# Substitutions in a minibinder against guanylate kinase

The target was guanylate kinase from Latilactobacillus sakei subsp. sakei.

Target sequence: MSNRGMLIVLSGPSGVGKGTVRQAMLEDEFRDFHYSVSMTTRKPRPGEQDGVDYYFVSKEEFEQEIANDGMLEYAQYVDNYYGTPMKYVNQTLESGRDVLLEIEVQGAMQVREKCPDGVFIFLTPPDLLELRNRIQKRGTDDQATIDKRMQKAADEIRMMENYDYAVVNDEIPNAVQRIEKIIESEHLRVPRVIDQYKKMIGE

Starting binder: MSEYLQKVYKQHIGDSATYSGFSGLDVTDEQWEGHKAAVAAFLDNADSLTDEEIQARAKELLADLVGEYFKARNRKR

The predicted pose of the binder on its target:
Amino acid sequence: MSNRGMLIVLSGPSGVGKGTVRQAMLEDEFRDFHYSVSMTTRKPRPGEQDGVDYYFVSKEEFEQEIANDGMLEYAQYVDNYYGTPMKYVNQTLESGRDVLLEIEVQGAMQVREKCPDGVFIFLTPPDLLELRNRIQKRGTDDQATIDKRMQKAADEIRMMENYDYAVVNDEIPNAVQRIEKIIESEHLRVPRVIDQYKKMIGE
Amino acid sequence: MSEYLQKVYKQHIGDSATYSGFSGLDVTDEQWEGHKAAVAAFLDNADSLTDEEIQARAKELLADLVGEYFKARNRKR
């Protein structure tokens, strides 16, 4: 009898390197994580396949899923919805597989409301100067714009108190190792394992 | 031209994202450089386009960036 898998939520401010850490975790083959295929209202591009690259739906269909409480999280970008359908995540977790979800801070708060027993990890920069350097490197932005982005990043860092763990991204391998230790420890928590031991003693 | 792009980005993504084409998403350097190259290539050929046509295309290019970000998130490799 397998235990229910865990939802692992990886979040952090823009520029912190969430995607790079996620990819390195997946390449490390530490666990066989399931990817959640996102739902979107964006039209498919040439070569994209429904059910593989996205679940492509109409705006009306997406809004119906929202109304039916069928979305784990969603957001709008450039007039299109993007989000994670709840049913596929639940199916994967019930099969005993972990789900790794890299999302922005707003999306993570939606997920915590719907899945409070998930493992919420906030990835932090080593310092604000390094974060500012990454932001400046990418943009043609003036200083006022960079200051606004740094203020947004500070606001996002304040959201860390809504998470279970903080992990500094000083070096990708170090961040990955810290996250892997968290996941291993979470799988051992008594509330997650106790049902199998109750069955062992006939309860 | 820079000011015009900033106006288009503000209309569609908002202040915190528009100035880098970065809507709070942690896009890779490769994704961002590809986006900038696509914008530059488009603008090199935009002399005869109306502001409305430029805005529509810039919106599509931003949507492509966002779509590539979430698509990469969906893939194992």
């Amino acid at each position: 009898m397998s235990n229910r898998g865990m939802l692992i939520v990886l979040s952090g401010p823009s520029g912190v390197g969430k995607g790079t850490v996620r990819q390195a975790m997946l390449e490390d083959e530490f666990r066989d994580f399931h990817y959640s295929v996102s739902m979107t209202t964006r039209k498919p591009r040439p070569g994209e396949q429904d059910g593989v690259d996205y679940y492509f739906v109409s705006k009306e269909e997406f809004e119906q899923e929202i109304a039916n409480d069928g979305m784990l999280e969603y957001a709008q970008y450039v007039d299109n919805y993007y989000g994670t359908p709840m049913k596929y995540v639940n199916q994967t977790l019930e099969s005993g597989r972990d789900v790794l979800l890299e999302i922005e801070v707003q999306g993570a708060m939606q997920v915590r409301e719907k899945c409070p027993d998930g493992v919420f990890i906030f990835l932090t920069p080593p310092d604000l100067l390094e974060l500012r350097n990454r932001i400046q490197k990418r943009g043609t932005d003036d200083q006022a714009t960079i200051d606004k982005r740094m203020q947004k990043a500070a606001d996002e860092i304040r959201m860390m108190e809504n998470y279970d763990y903080a992990v500094v991204n000083d070096e990708i391998p170090n961040a990955v190792q810290r996250i892997e230790k968290i996941i291993e420890s979470e799988h051992l928590r008594v509330p997650r394992v106790i049902d199998q031991y109750k069955k062992m003693i006939g309860e | 031209m820079s000011e015009y792009l900033q106006k288009v980005y503000k209309q569609h993504i908002g202040d915190s994202a528009t100035y880098s084409g970065f809507s709070g998403l942690d896009v890779t350097d490769e994704q961002w450089e590809g986006h900038k190259a696509a914008v530059a290539a488009f603008l090199d050929n935009a002399d005869s386009l109306t502001d409305e046509e430029i805005q529509a295309r810039a919106k599509e290019l931003l949507a492509d960036l966002v779509g590539e970000y979430f698509k990469a998130r969906n893939r194992k490799r």

All structures and binding effects described here were predicted computationally, not measured.

## 1. Positions 62 and 70

With L to W at position 62 and F to R at position 70, the modelled interface deteriorated sharply. F70 had nestled among the target's Y54, Y77 and Y82, while L62 only grazed its V78. The variant could not be placed reliably, but a charge in that aromatic cluster was a plausible problem.

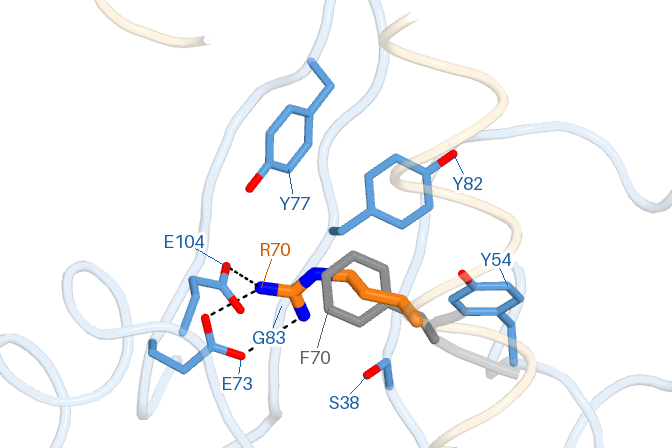
F to R at position 70 near target Y54, Y77 and Y82, with the old side chain gray, the new one orange and target residues blue. In every panel, a dashed line is a polar contact in that particular model; the text follows the consensus of the predictions, so the two can differ.

## 2. Positions 25 and 26

L to A at position 25 and D to K at position 26 caused a large deterioration, leaving no trustworthy pose. L25 had rested on target Y77, and D26 had hydrogen-bonded to the backbone of target G15, G17 and K18. Such glycine-rich loops often cradle anions, so lysine was probably a poor match.

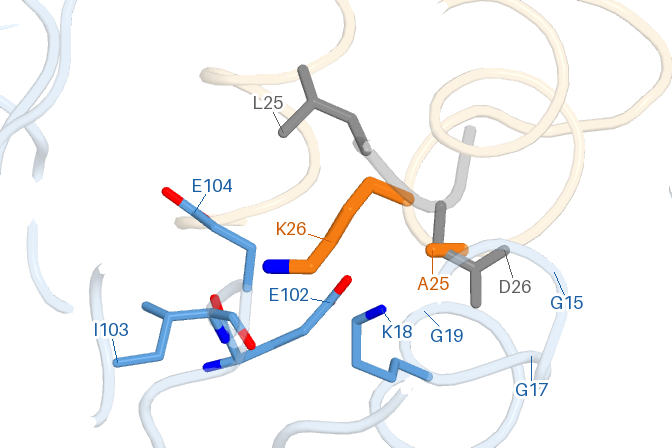
L to A at position 25 and D to K at position 26, overlaid on the earlier pose near target G15, G17 and K18.

## 3. Positions 25 and 72

After L to F at position 25 and A to R at position 72, the modelled interface deteriorated. F25 still lay against target Y77. R72 gained a salt bridge to target E102 but sat close to target R22, where repulsion may have outweighed the gain.

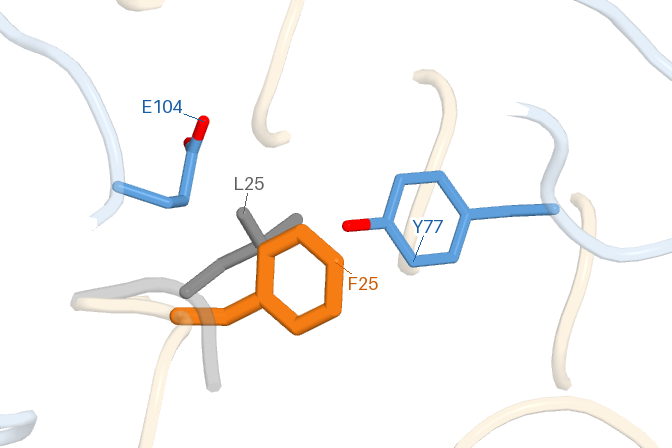
L to F at position 25 beside target Y77 and E104.

## 4. Positions 22 and 36

F to D at position 22 and K to R at position 36 left the modelled interface essentially unchanged. Neither position made much contact before or after, which may explain the tolerance. Although D26 gained a salt bridge to target K18, the starting design remained the baseline.

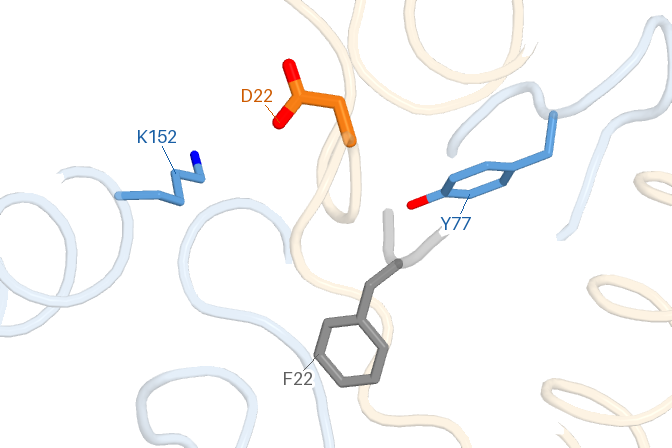
F to D at position 22 near target Y77 and K152, with the old binder overlaid on the new pose.

## 5. Positions 73 and 76

This variant paired R to W at position 73 with K to F at position 76, and the modelled interface deteriorated. Salt bridges to target E73 and D32 disappeared and the binder shifted. W73 now met target R22, Y35 and L101, and F76 met target Q23 and L26, apparently a poor exchange for the polar contacts.

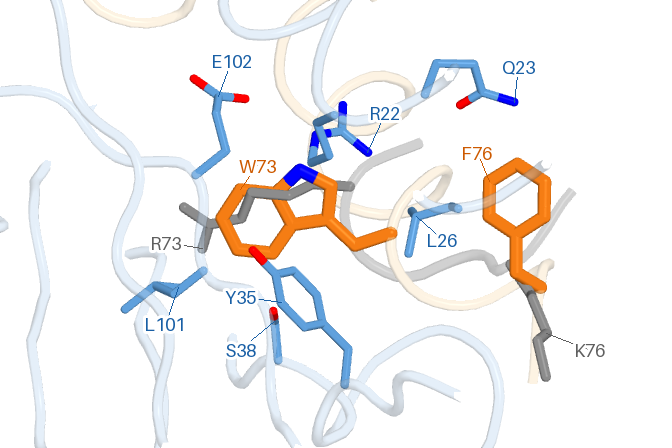
R to W at position 73 and K to F at position 76 among target R22, Q23, L26, Y35 and L101.

## 6. Positions 14 and 72

With G to A at position 14 and A to S at position 72, the modelled interface improved, and both substitutions entered the baseline. A14 made no lasting target contact, and S72 kept the backbone hydrogen bond to target R22. Elsewhere, L25 gained a backbone hydrogen bond to target S14, and D26 a salt bridge to target K18. Alanine may have steadied the first helix, but neither substitution was tested alone.

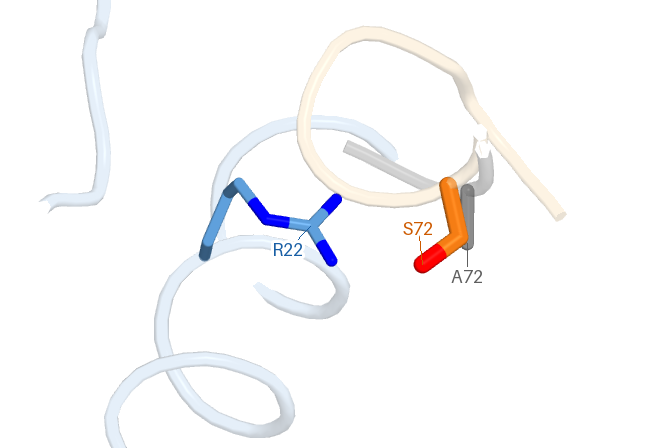
A to S at position 72 beside target R22.

## 7. Positions 59 and 77

K to D at position 59 and R to K at position 77 made the modelled interface deteriorate. D59 still touched target V78, but the salt bridge to target D79 was lost. That charge reversal seemed the likelier cause, since binder residue 77 only brushed target Q23 either way.

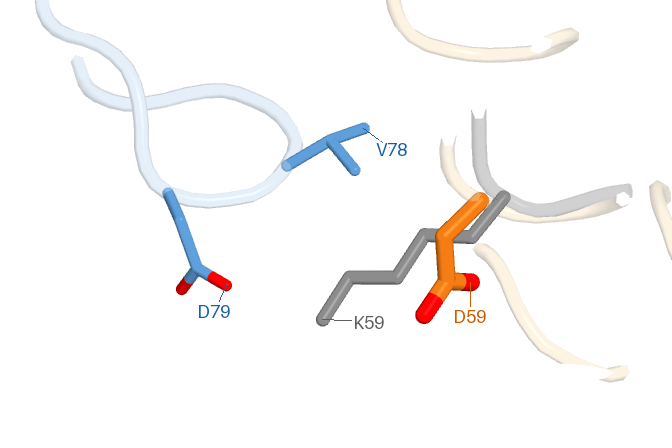
K to D at position 59 beside target V78 and D79.

## 8. Positions 73 and 76

Combining R to W at position 73 with K to M at position 76 led to a deterioration. R73 had paired with target E73 and hydrogen-bonded to target T84 and the E102 backbone, while K76 had leaned on target Y35. Both replacements hardly reached the target, suggesting that hydrophobic bulk could not stand in for these basic residues.

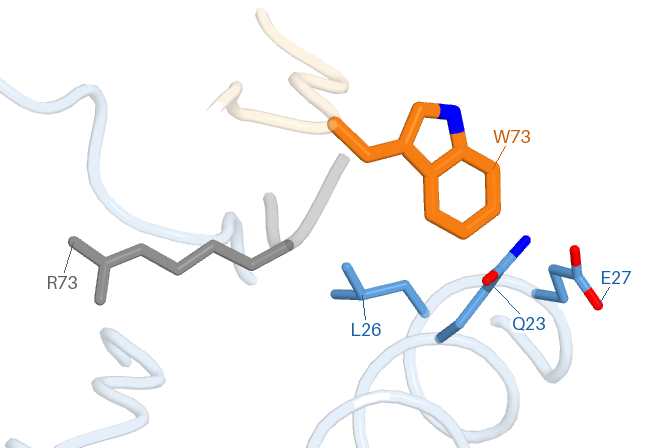
R to W at position 73 near target Q23, L26 and E27, with the old binder overlaid on the new pose.

## 9. Positions 67 and 73

On substituting G to Y at position 67 and R to H at position 73, the modelled interface deteriorated severely. Y67 met target R45 but lost glycine's backbone hydrogen bond to target Y54, and H73 lacked the salt bridge to target E73. The binder moved, perhaps to accommodate tyrosine, and D26 lost its hydrogen bonds to target G17 and K18.

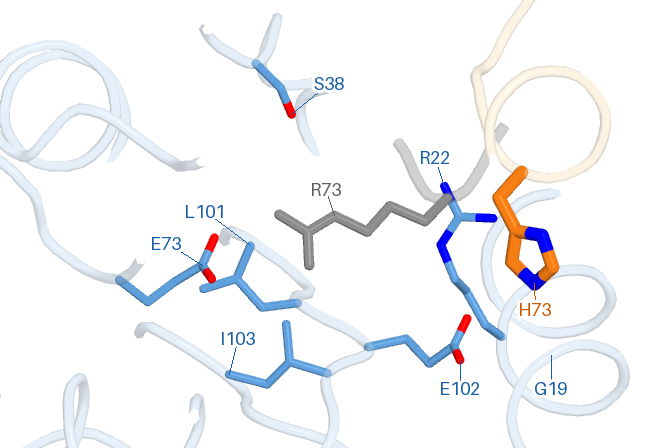
R to H at position 73 near target R22, E73 and E102.

## 10. Positions 59 and 63

K to T at position 59 and A to M at position 63 brought a large deterioration. The salt bridge to target D79 vanished, while M63 reached beyond target V78 to Y77 and N80. Its bulk may have displaced the binder, whose V27, D29 and W32 all lost contacts with target R138.

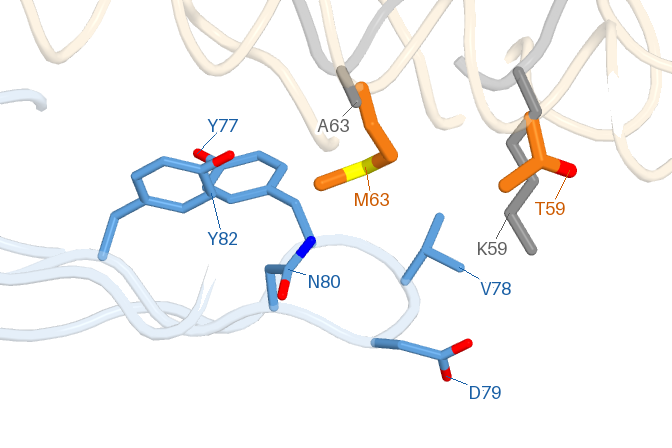
K to T at position 59 and A to M at position 63 near target Y77, V78, D79 and N80.

## 11. Positions 23 and 36

After S to T at position 23 and K to E at position 36, the modelled interface improved, and this variant became the baseline. T23 settled against target Y77, where serine had made no stable contact, although L25 lost its hydrogen bond to target S14. Position 36 stayed unengaged. Threonine's extra methyl group offered a plausible explanation, but an indirect contribution from E36 could not be excluded.

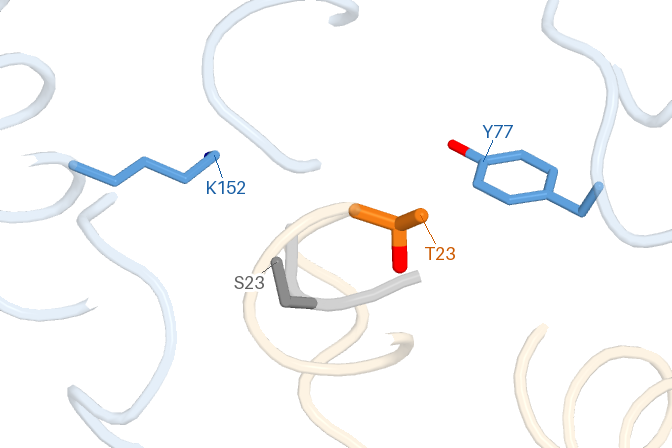
S to T at position 23 near target Y77 and K152.

## 12. Positions 25 and 75

L to S at position 25 and R to V at position 75 made the modelled interface deteriorate greatly. S25 gave up the packing against target Y77, and F22 came away from target K148 and R149. Position 75 made only glancing contacts before and after, so losing leucine's nonpolar surface probably mattered more.

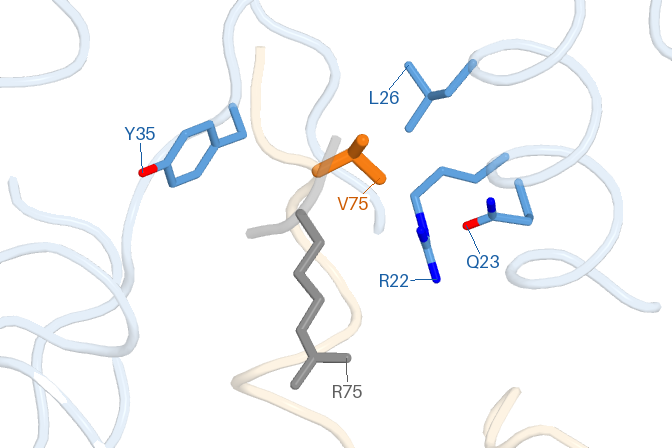
R to V at position 75 near target R22, Q23, L26 and Y35.

## 13. Positions 21 and 70

With G to Y at position 21 and F to M at position 70, the modelled interface held about level, and the baseline was kept. Y21 added packing against target S14, I135 and R149, and flexible M70 touched the same tyrosines as F70. Losses elsewhere, including A17's backbone hydrogen bond to target R149, may have offset any gain.

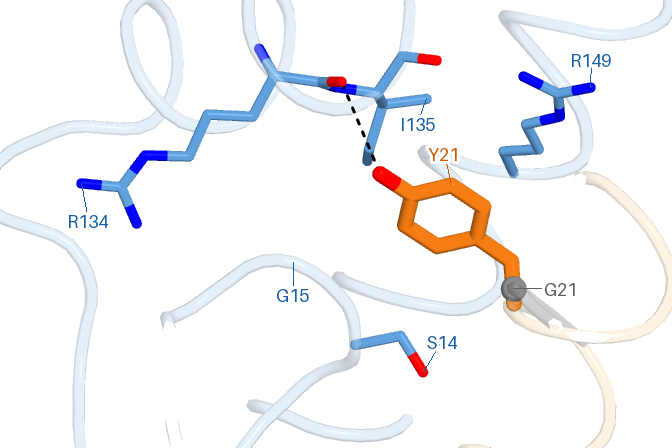
G to Y at position 21 near target S14, I135 and R149.

## 14. Positions 62 and 70

L to V at position 62 and F to I at position 70 produced a steep deterioration. V62 still touched target V78 and I70 the tyrosine cluster, so the local contacts did not explain it. Beta-branched residues may have suited this helix poorly. Elsewhere, Y19 lost its hold on target V78.

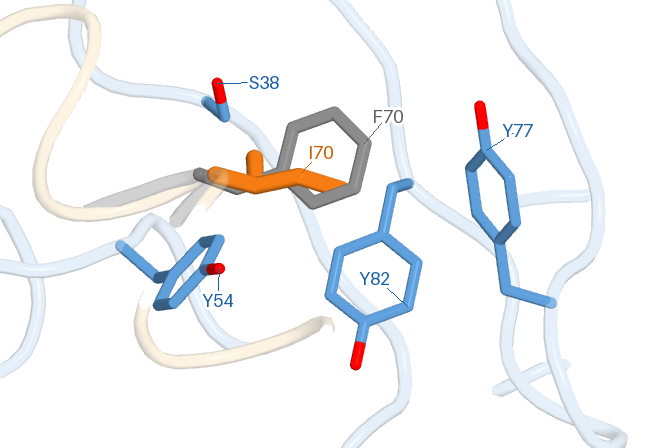
F to I at position 70 among target Y54, Y77 and Y82.

## 15. Positions 29 and 72

This variant carried D to E at position 29 and S to E at position 72, and the modelled interface deteriorated sharply. Despite keeping the charge, E29 lost the salt bridges to target K137 and R138, suggesting that side-chain length mattered. E72 also lost the backbone hydrogen bond to target R22 and formed no salt bridge in return.

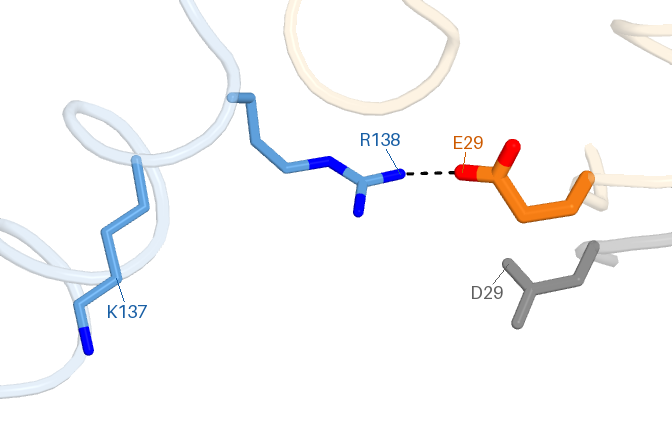
D to E at position 29 beside target K137 and R138.

## 16. Positions 24 and 74

G to H at position 24 and N to F at position 74 caused a severe deterioration. In a shifted pose, H24 hydrogen-bonded to target R138 and T140. F74 lay against target S36 and L101 but could not reproduce asparagine's hydrogen bond to the target's D53 backbone. Either larger side chain could have forced the move.

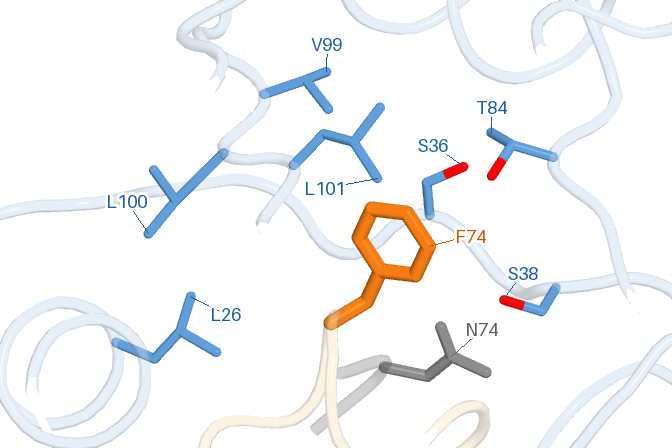
N to F at position 74 near target S36, S38 and L101.

## 17. Positions 24 and 76

With G to Y at position 24 and K to R at position 76, the modelled interface deteriorated greatly. R76 preserved the salt bridge to target D32, and Y24 hydrogen-bonded to target R138, T140 and D141. As with histidine at 24, however, the binder shifted and its A17 and Y19 lost contacts, suggesting little room for a ring in place of glycine.

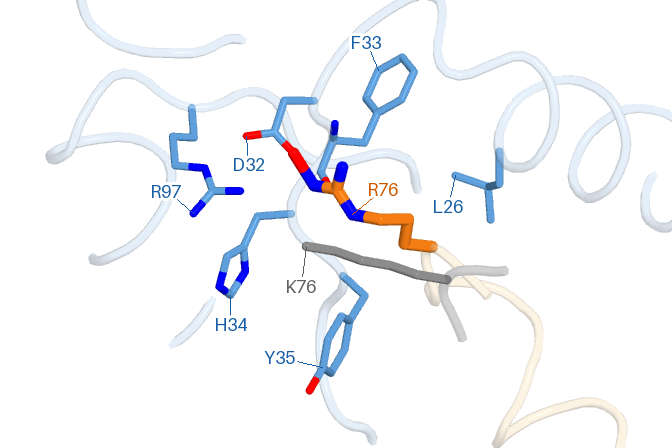
K to R at position 76 near target D32, F33 and Y35.

## The resulting design

The best design was variant 11, whose confidently modelled interface improved greatly on the start. It carried G to A at position 14, S to T at position 23, K to E at position 36 and A to S at position 72.

Final binder: MSEYLQKVYKQHIADSATYSGFTGLDVTDEQWEGHEAAVAAFLDNADSLTDEEIQARAKELLADLVGEYFKSRNRKR

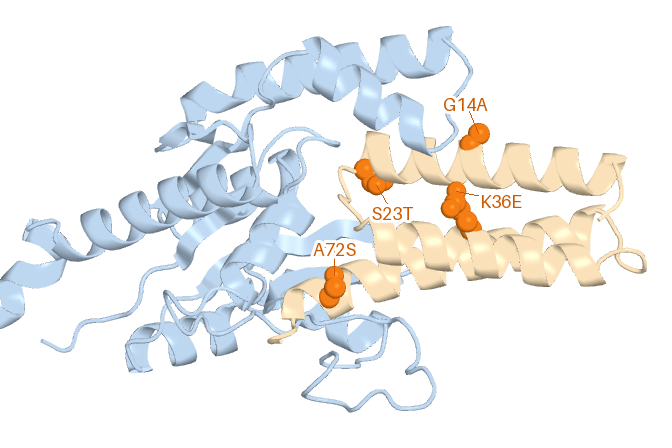
The final complex, with the target pale blue, the binder pale orange and the substituted side chains as orange spheres.

## What the predictions favored

Because substitutions came in pairs, these preferences were inferred. The predictions favored aspartate at binder position 26 for the target's glycine-rich loop, and at 29 for its K137 and R138. They favored basic residues facing target acids: K59 for D79, R73 for E73 and K76 for D32. Small residues suited position 72, and asparagine at 74 supplied a hydrogen bond to the target backbone.

The nonpolar contacts centered on the target's Y54, Y77, V78 and Y82. These were best served by binder T23, L25, L62, A63 and F70, with methionine apparently tolerated at 70. Away from the interface, A14 and E36 accompanied the gains.

The changes to avoid were reversing paired charges, lengthening D29, shrinking L25, placing charged or beta-branched residues at 70, and adding bulk at G24, A63 or G67. Larger side chains at those small positions made new contacts, but the modelled binder shifted and lost established ones.